Biochemist: The target is a flagellar hook associated protein from Coprothermobacter: MDLRIGPTSGANQVNNLSKAPAKSSVDFAEALLSGYGIKLSGHASSRLVSREVFLDEERIQKIAQGIEELSKKGIREGVIILKDLAVVVGVPSRTIVTFKTPPFAKGGVFSQIDGAVILE

The starting design is a 94-residue minibinder: NLPTFDYDAVDWDSYPEELRNRFQKALFLIEIFIGNGNPSERLLESVKEMFDKTKKEAEKIYKELGDEEKKKKFLKDLEKGLDYFESYVKAKNQ

Computed backbone of the complex, before any changes:
Amino acid sequence: MDLRIGPTSGANQVNNLSKAPAKSSVDFAEALLSGYGIKLSGHASSRLVSREVFLDEERIQKIAQGIEELSKKGIREGVIILKDLAVVVGVPSRTIVTFKTPPFAKGGVFSQIDGAVILE
Amino acid sequence: NLPTFDYDAVDWDSYPEELRNRFQKALFLIEIFIGNGNPSERLLESVKEMFDKTKKEAEKIYKELGDEEKKKKFLKDLEKGLDYFESYVKAKNQ
Repeated sequence: MDLRIGPTSGANQVNNLSKAPAKSSVDFAEALLSGYGIKLSGHASSRLVSREVFLDEERIQKIAQGIEELSKKGIREGVIILKDLAVVVGVPSRTIVTFKTPPFAKGGVFSQIDGAVILE
Repeated sequence: NLPTFDYDAVDWDSYPEELRNRFQKALFLIEIFIGNGNPSERLLESVKEMFDKTKKEAEKIYKELGDEEKKKKFLKDLEKGLDYFESYVKAKNQ
């Protein structure tokens, strides 16, 4: 169900969607992200499906804000630091590449990130 | 012959979750800085900002808890992380 509430987005697109039983929280997150023009990589999508990561409306709004801030700085690949989540994004493509979750243990290779915004 | 940081030397379980997460996020930003290979001044400032915010939050939390000894221990560990970062930056600049 792609129920639209508040963020009527996507250049006035409607996520045409009020016909079905409750959908998974992944479907809701993807619909809301789509309203901001934000895409998920396959890796990022799989982490939502596996419930390693949860995106509520507040987190999604902050991710959208972070992408805009990174874009204004001309950053092409960046990280958005939230209270309990870090989000790696491709900025021109508006794509969430992956997440980093607590414990924020050492690991991962991030060879091309050229900027960060802190929106805790 | 670049410096390294020993994550396991920090007694993470002794610290409130909020401070663990903030310190680890600061270390994560260092990993990003190192992985860039030619990081910008703005990325450097983001690392420092995260350390400054973590220090301020530690002061606030431990003031509320009334635990000066744990505060000093945390800030000492945090300074090791910042020293690691600054040593890396110095070594990279020749």

How does it sit on the target?

Structural biologist: Every structure and outcome here is computed rather than measured. The binder's first helix lays F28, L29 and I32 across a largely hydrophobic patch that includes target V79, I81, A86, F110 and I113, while binder R22 and K25 form salt bridges with target E120. The second helix rests L43 on target G115, and E49 and M50 on target I118.

Biochemist: Each trial mutates the incumbent, the best binder so far. Is F28I/E31R/L43Q a good idea or a bad idea for binding?

Structural biologist: A bad idea; predicted binding drops sharply. Binder F28 lay against target I81, A86, K100 and F110, L43 covered target G115, and E31 only grazed target K106. The variant has no reliable placement, so there are no new contacts to read, and the blame cannot be divided.

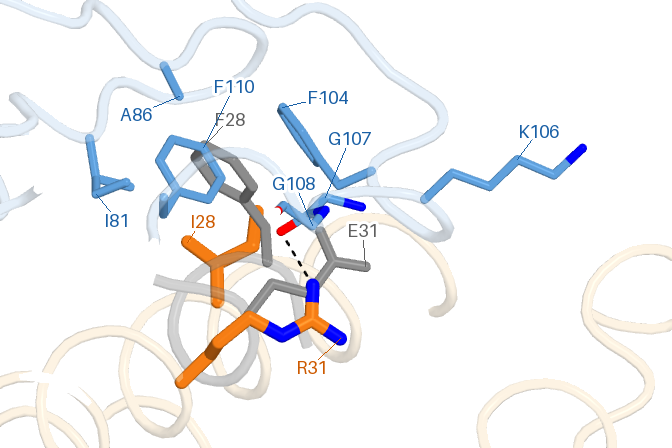
F28I and E31R near target I81, K106 and F110, with old side chains gray, new ones orange and target residues blue. These views use one predicted model apiece and draw its polar contacts as dashes; only those that persist from model to model count as bonds in the text.

Biochemist: Give me a verdict on what F28D does to binding.

Structural biologist: Decline, and the predicted fall is steep. No dependable complex emerges. Aspartate is short and charged, so it probably leaves the hydrophobic patch uncovered and is costly to bury there.

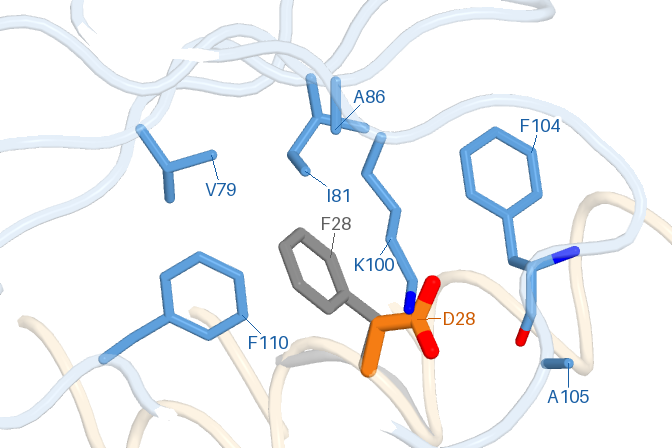
F28D laid onto the earlier design's pose, beside target I81, A86 and F110.

Biochemist: Could L43V/S46Y/E49R cost the binder some of its grip?

Structural biologist: Yes, the modelled grip loosens greatly. These second-helix positions faced target G115, A116 and I118. Tyrosine may be too bulky where serine barely reached the target, but with three mutations and no trustworthy pose, that is a guess.

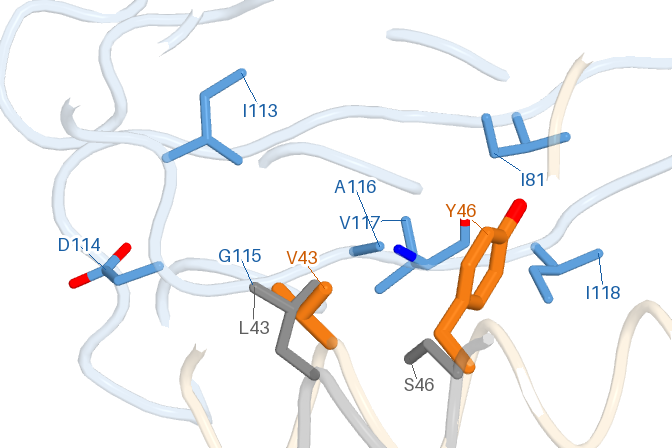
S46Y and L43V laid onto the earlier design's pose, near target G115, A116 and I118.

Biochemist: Is Y7E/K53V an upgrade over the incumbent?

Structural biologist: No, it's a predicted downgrade. In a binder loop, glutamate leans on target K106 as tyrosine did. In the second helix, position 53 trades a faint touch on target I118 for one on E120. These small shifts don't explain the loss.

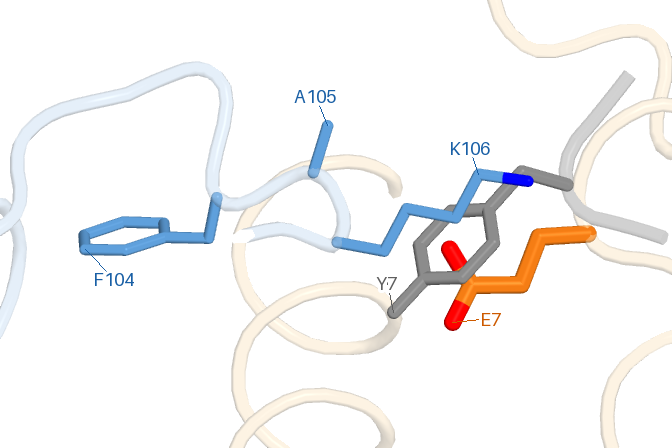
Y7E beside target F104, A105 and K106.

Biochemist: Which direction does affinity move with N36Q/R42F/D83E?

Structural biologist: Upward in the prediction, making this the incumbent. Binder R42, in the second helix, hardly reached target K73; phenylalanine settles against target K73, I75, G115, A116 and V117. In the binder's loop, Q36 keeps the hydrogen bond to the target's I113 backbone and adds packing there, while position 83 stays off the interface. An aromatic ring plausibly suits this mostly nonpolar site better than a positive charge beside a lysine, though the trial doesn't isolate it.

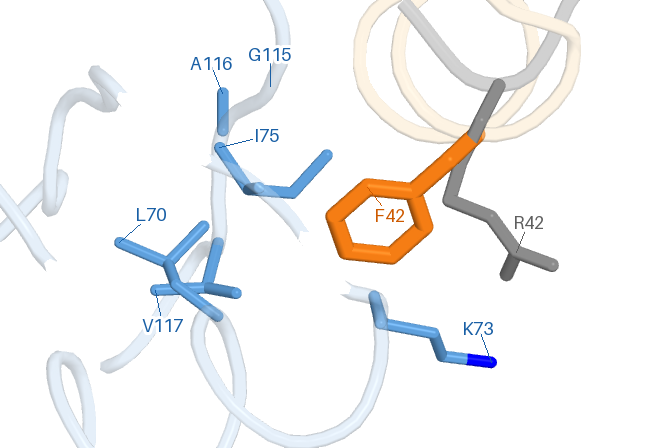
R42F among target K73, I75, A116 and V117.

Biochemist: Y7L/F28Y/S46I: good idea or bad?

Structural biologist: Bad; computed binding falls a long way, and the variant cannot be placed with confidence. In the incumbent, Y7 touches target A105 and K106, F28 sits on the hydrophobic patch, and S46 hydrogen-bonds to the target's A116 backbone. Removing serine's hydroxyl could hurt, as could adding one at position 28.

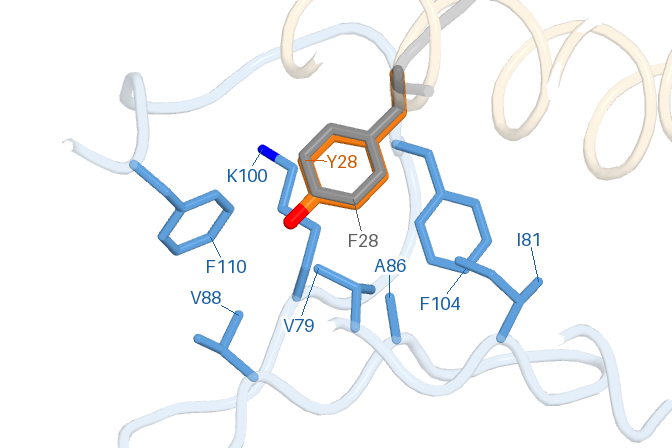
F28Y near target V79, I81, A86 and K100.

Biochemist: Sum up F28Y/L43S.

Structural biologist: Decline, predicted to be large. Tyrosine meets target K100, F104 and F110, giving up phenylalanine's contacts with target I81 and A86. Serine only skims target G115, which leucine covered. Binder N21 and S46 also lose packing, so both helices seem less well seated.

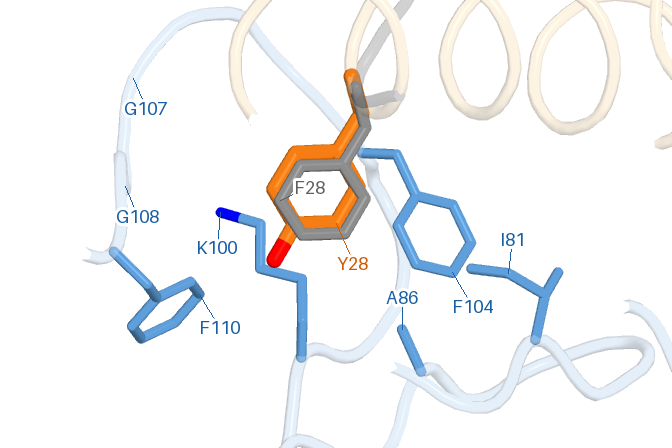
F28Y with target I81, K100, F104 and F110.

Biochemist: Could K25R/F42Q weaken the binder's hold?

Structural biologist: Yes, the expected hold is far looser. Arginine keeps lysine's packing on target I81 and F104 and the salt bridge to E120, but loses the hydrogen bonds to the target backbone at L82 and K83. Glutamine gains one to the target's A116 backbone, yet no longer packs against A116 or V117. Binder N21 and Q24 also let go of target F104. Either mutation could be responsible.

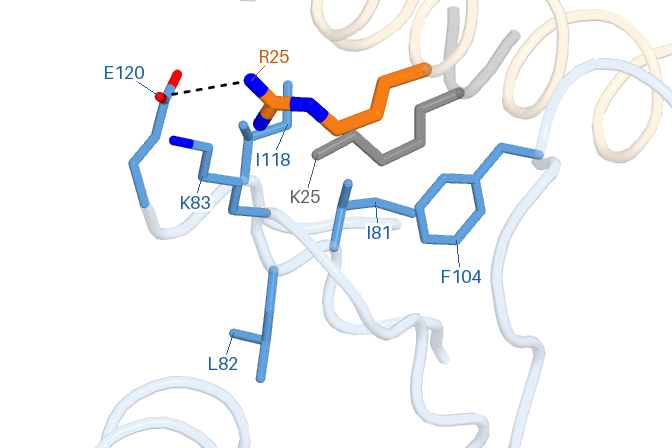
K25R near target L82, K83, F104 and E120.

Biochemist: Does Y7Q/I32F improve on the incumbent?

Structural biologist: No, it's a major downgrade in the prediction. Binder position 7 keeps target A105 but loses K106. Phenylalanine retains isoleucine's contacts with target V79 and I113 and adds F110, yet binder F28 comes off target I81. Two rings a helical turn apart may crowd each other.

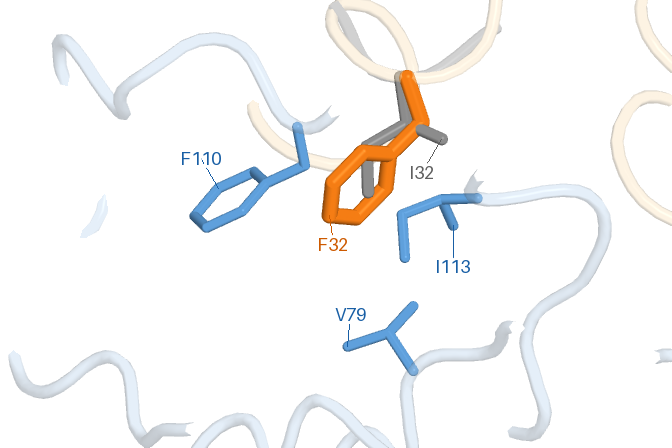
I32F beside target V79, F110 and I113.

Biochemist: Which way does K25L/F28M send affinity?

Structural biologist: Upward, as modelled, and both mutations are carried forward. Leucine still lies against target I81 and F104, though lysine's hydrogen bonds and salt bridge are gone. Methionine keeps only target A86 among phenylalanine's partners. The contacts alone don't explain the gain; perhaps leucine is cheaper to bury, or flexible methionine fits more easily.

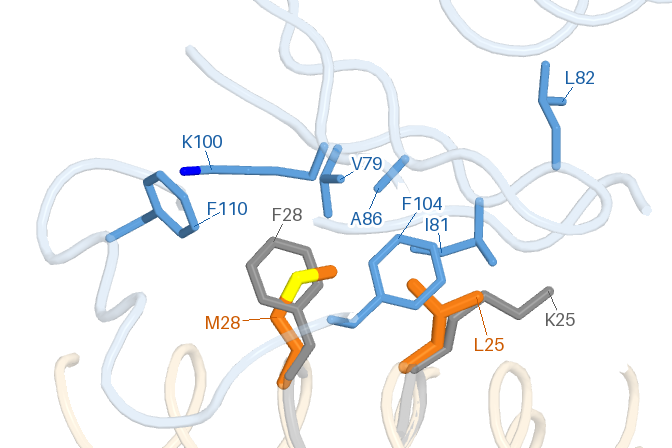
K25L and F28M with target I81, A86 and F104.

Biochemist: Is E18G/F42L/L43M a good or a bad idea?

Structural biologist: A bad one; predicted binding drops. Leucine at 42 holds target K73, I75 and G115 but misses A116 and V117, although methionine at 43 picks up target A116. Binder Q36 loses its hydrogen bond to target I113. Binder E18 scarcely met the target, but glycine there might loosen the first helix.

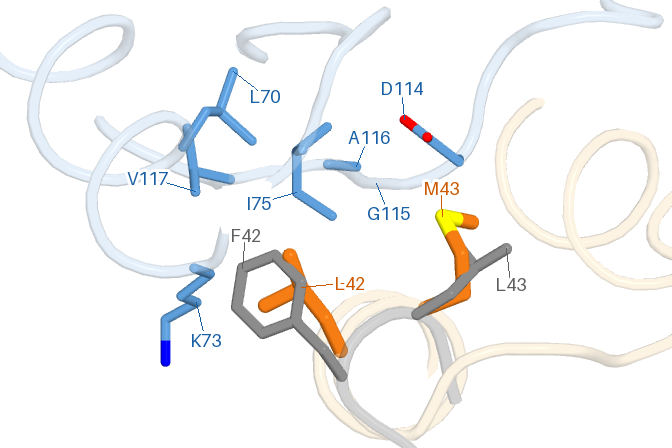
F42L and L43M near target I75, G115, A116 and V117.

Biochemist: A verdict on N21Y/F42D/K48E?

Structural biologist: Decline, by a wide computed margin. Aspartate forms a salt bridge with target K73 but abandons the ring's other partners. Tyrosine, in the first helix, stays on target P102 and F104 while losing asparagine's hydrogen bond to target D84. Binder position 48 makes no lasting contact either way. The new charge pair apparently cannot repay the losses.

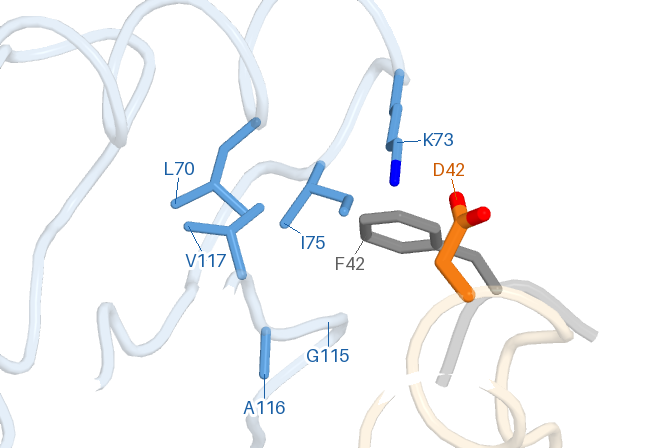
F42D beside target K73, I75 and V117.

Biochemist: Might Y7N/E49Q cost some grip?

Structural biologist: Yes, the predicted grip loosens. Tyrosine rested on target K106, whereas asparagine merely brushes target A105. Glutamine meets target I118 just as glutamate did, which points tentatively to binder position 7.

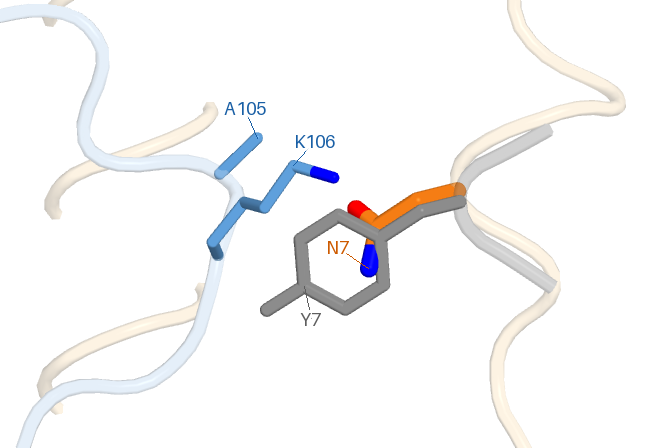
Y7N next to target A105 and K106.

Biochemist: Is I30V an upgrade?

Structural biologist: Yes, a predicted upgrade, and it becomes the incumbent. Neither side chain at this first-helix position has a steady target contact. Elsewhere, binder L29 gains packing on target I118, and binder Q36 on target D114. The smaller residue may let the helix settle differently, an indirect effect.

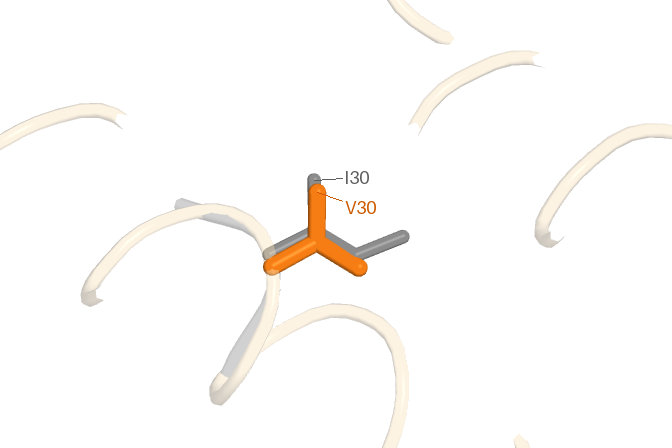
I30V, with no target residue close enough to be drawn.

Biochemist: Where does affinity go with F5Q/R22I/E49R?

Structural biologist: Downward, and steeply in the prediction. Binder loop position 5 loses a glancing touch on target K106, position 22 loses its salt bridge to target E120, and arginine at 49 barely reaches target I118, where glutamate packed. Binder N21 also parts from target D84. Contacts gained elsewhere don't appear to compensate.

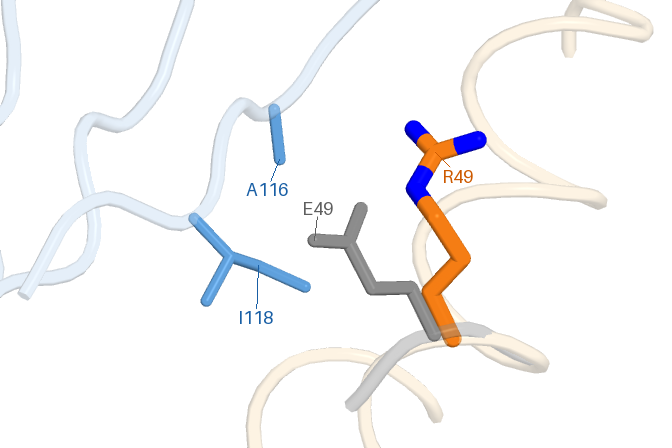
E49R beside target A116 and I118.

Biochemist: And R22A, good idea or bad?

Structural biologist: Neither, really. Modelled binding holds steady, and the incumbent stays. The salt bridge to target E120 disappears, while binder K53 gains packing on target I118. That bridge looks dispensable, so its loss alone is unlikely to explain the previous trial.

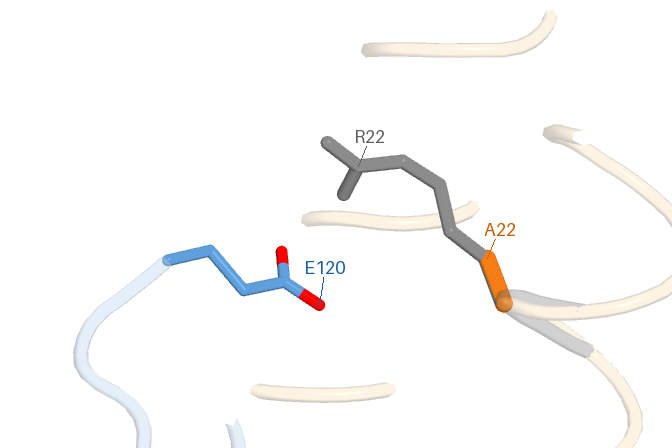
R22A near target E120.

Biochemist: What effect does Q24R/M28I/E31D have on binding?

Structural biologist: None to speak of is predicted, so the incumbent remains. Arginine stays against target F104 without glutamine's backbone hydrogen bond. Methionine, which in this incumbent reaches target A86, K100, F104 and F110, gives way to an isoleucine touching only F104. Aspartate loses glutamate's marginal contacts. The thinner interface doesn't explain the unchanged outcome.

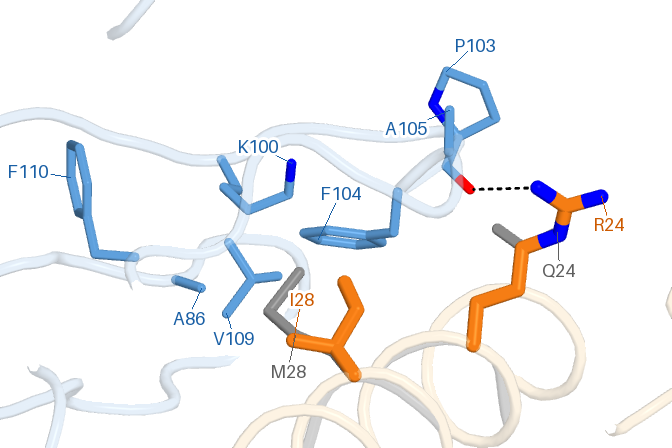
M28I and Q24R with target A86, K100, F104 and F110.

Biochemist: Which design is best overall?

Structural biologist: The one carrying K25L/F28M/I30V/N36Q/R42F/D83E. It is predicted to bind far better than the start, with a confidently modelled interface. Its sequence is: NLPTFDYDAVDWDSYPEELRNRFQLALMLVEIFIGQGNPSEFLLESVKEMFDKTKKEAEKIYKELGDEEKKKKFLKDLEKGLEYFESYVKAKNQ

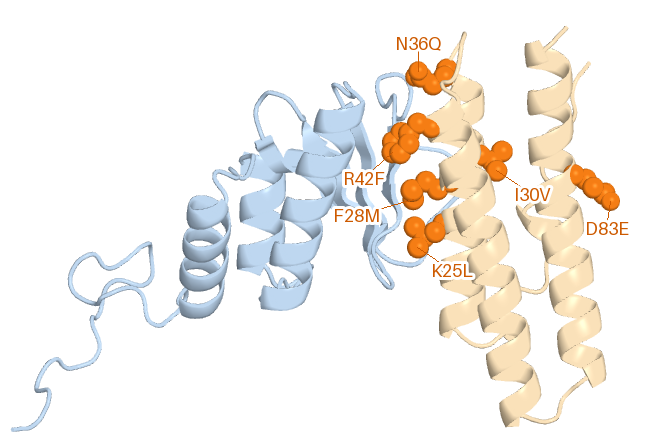
The whole final complex, target pale blue and binder pale orange, with side chains that differ from the start as orange spheres.

Biochemist: So what does this target want from a binder?

Structural biologist: The predictions favor nonpolar coverage from two helices. On the first, binder L25, M28, L29 and I32 cover target I81, A86, F104, F110 and I113. Position 28 suits a hydrophobic side chain: methionine, phenylalanine or, in one combination, isoleucine. Aspartate is strongly disfavored there, and both variants with tyrosine fare badly, though each carries other mutations.

On the second helix, they favor phenylalanine at 42 against target K73, I75, A116 and V117, leucine at 43 over target G115, a small serine at 46 bonding to the target backbone, and E49 and M50 on target I118. Around the edge, binder Y7 rests on target K106, while binder N21 and Q36 hydrogen-bond to target D84 and the I113 backbone, respectively.

Every variant replacing binder Y7, F42, L43, S46 or E49 does worse, though always with accompanying mutations, so these are best kept. Salt bridges to target E120 appear optional. Above all, the predictions favor keeping charged or polar replacements away from positions 28 and 42, even when they offer a new salt bridge or hydrogen bond.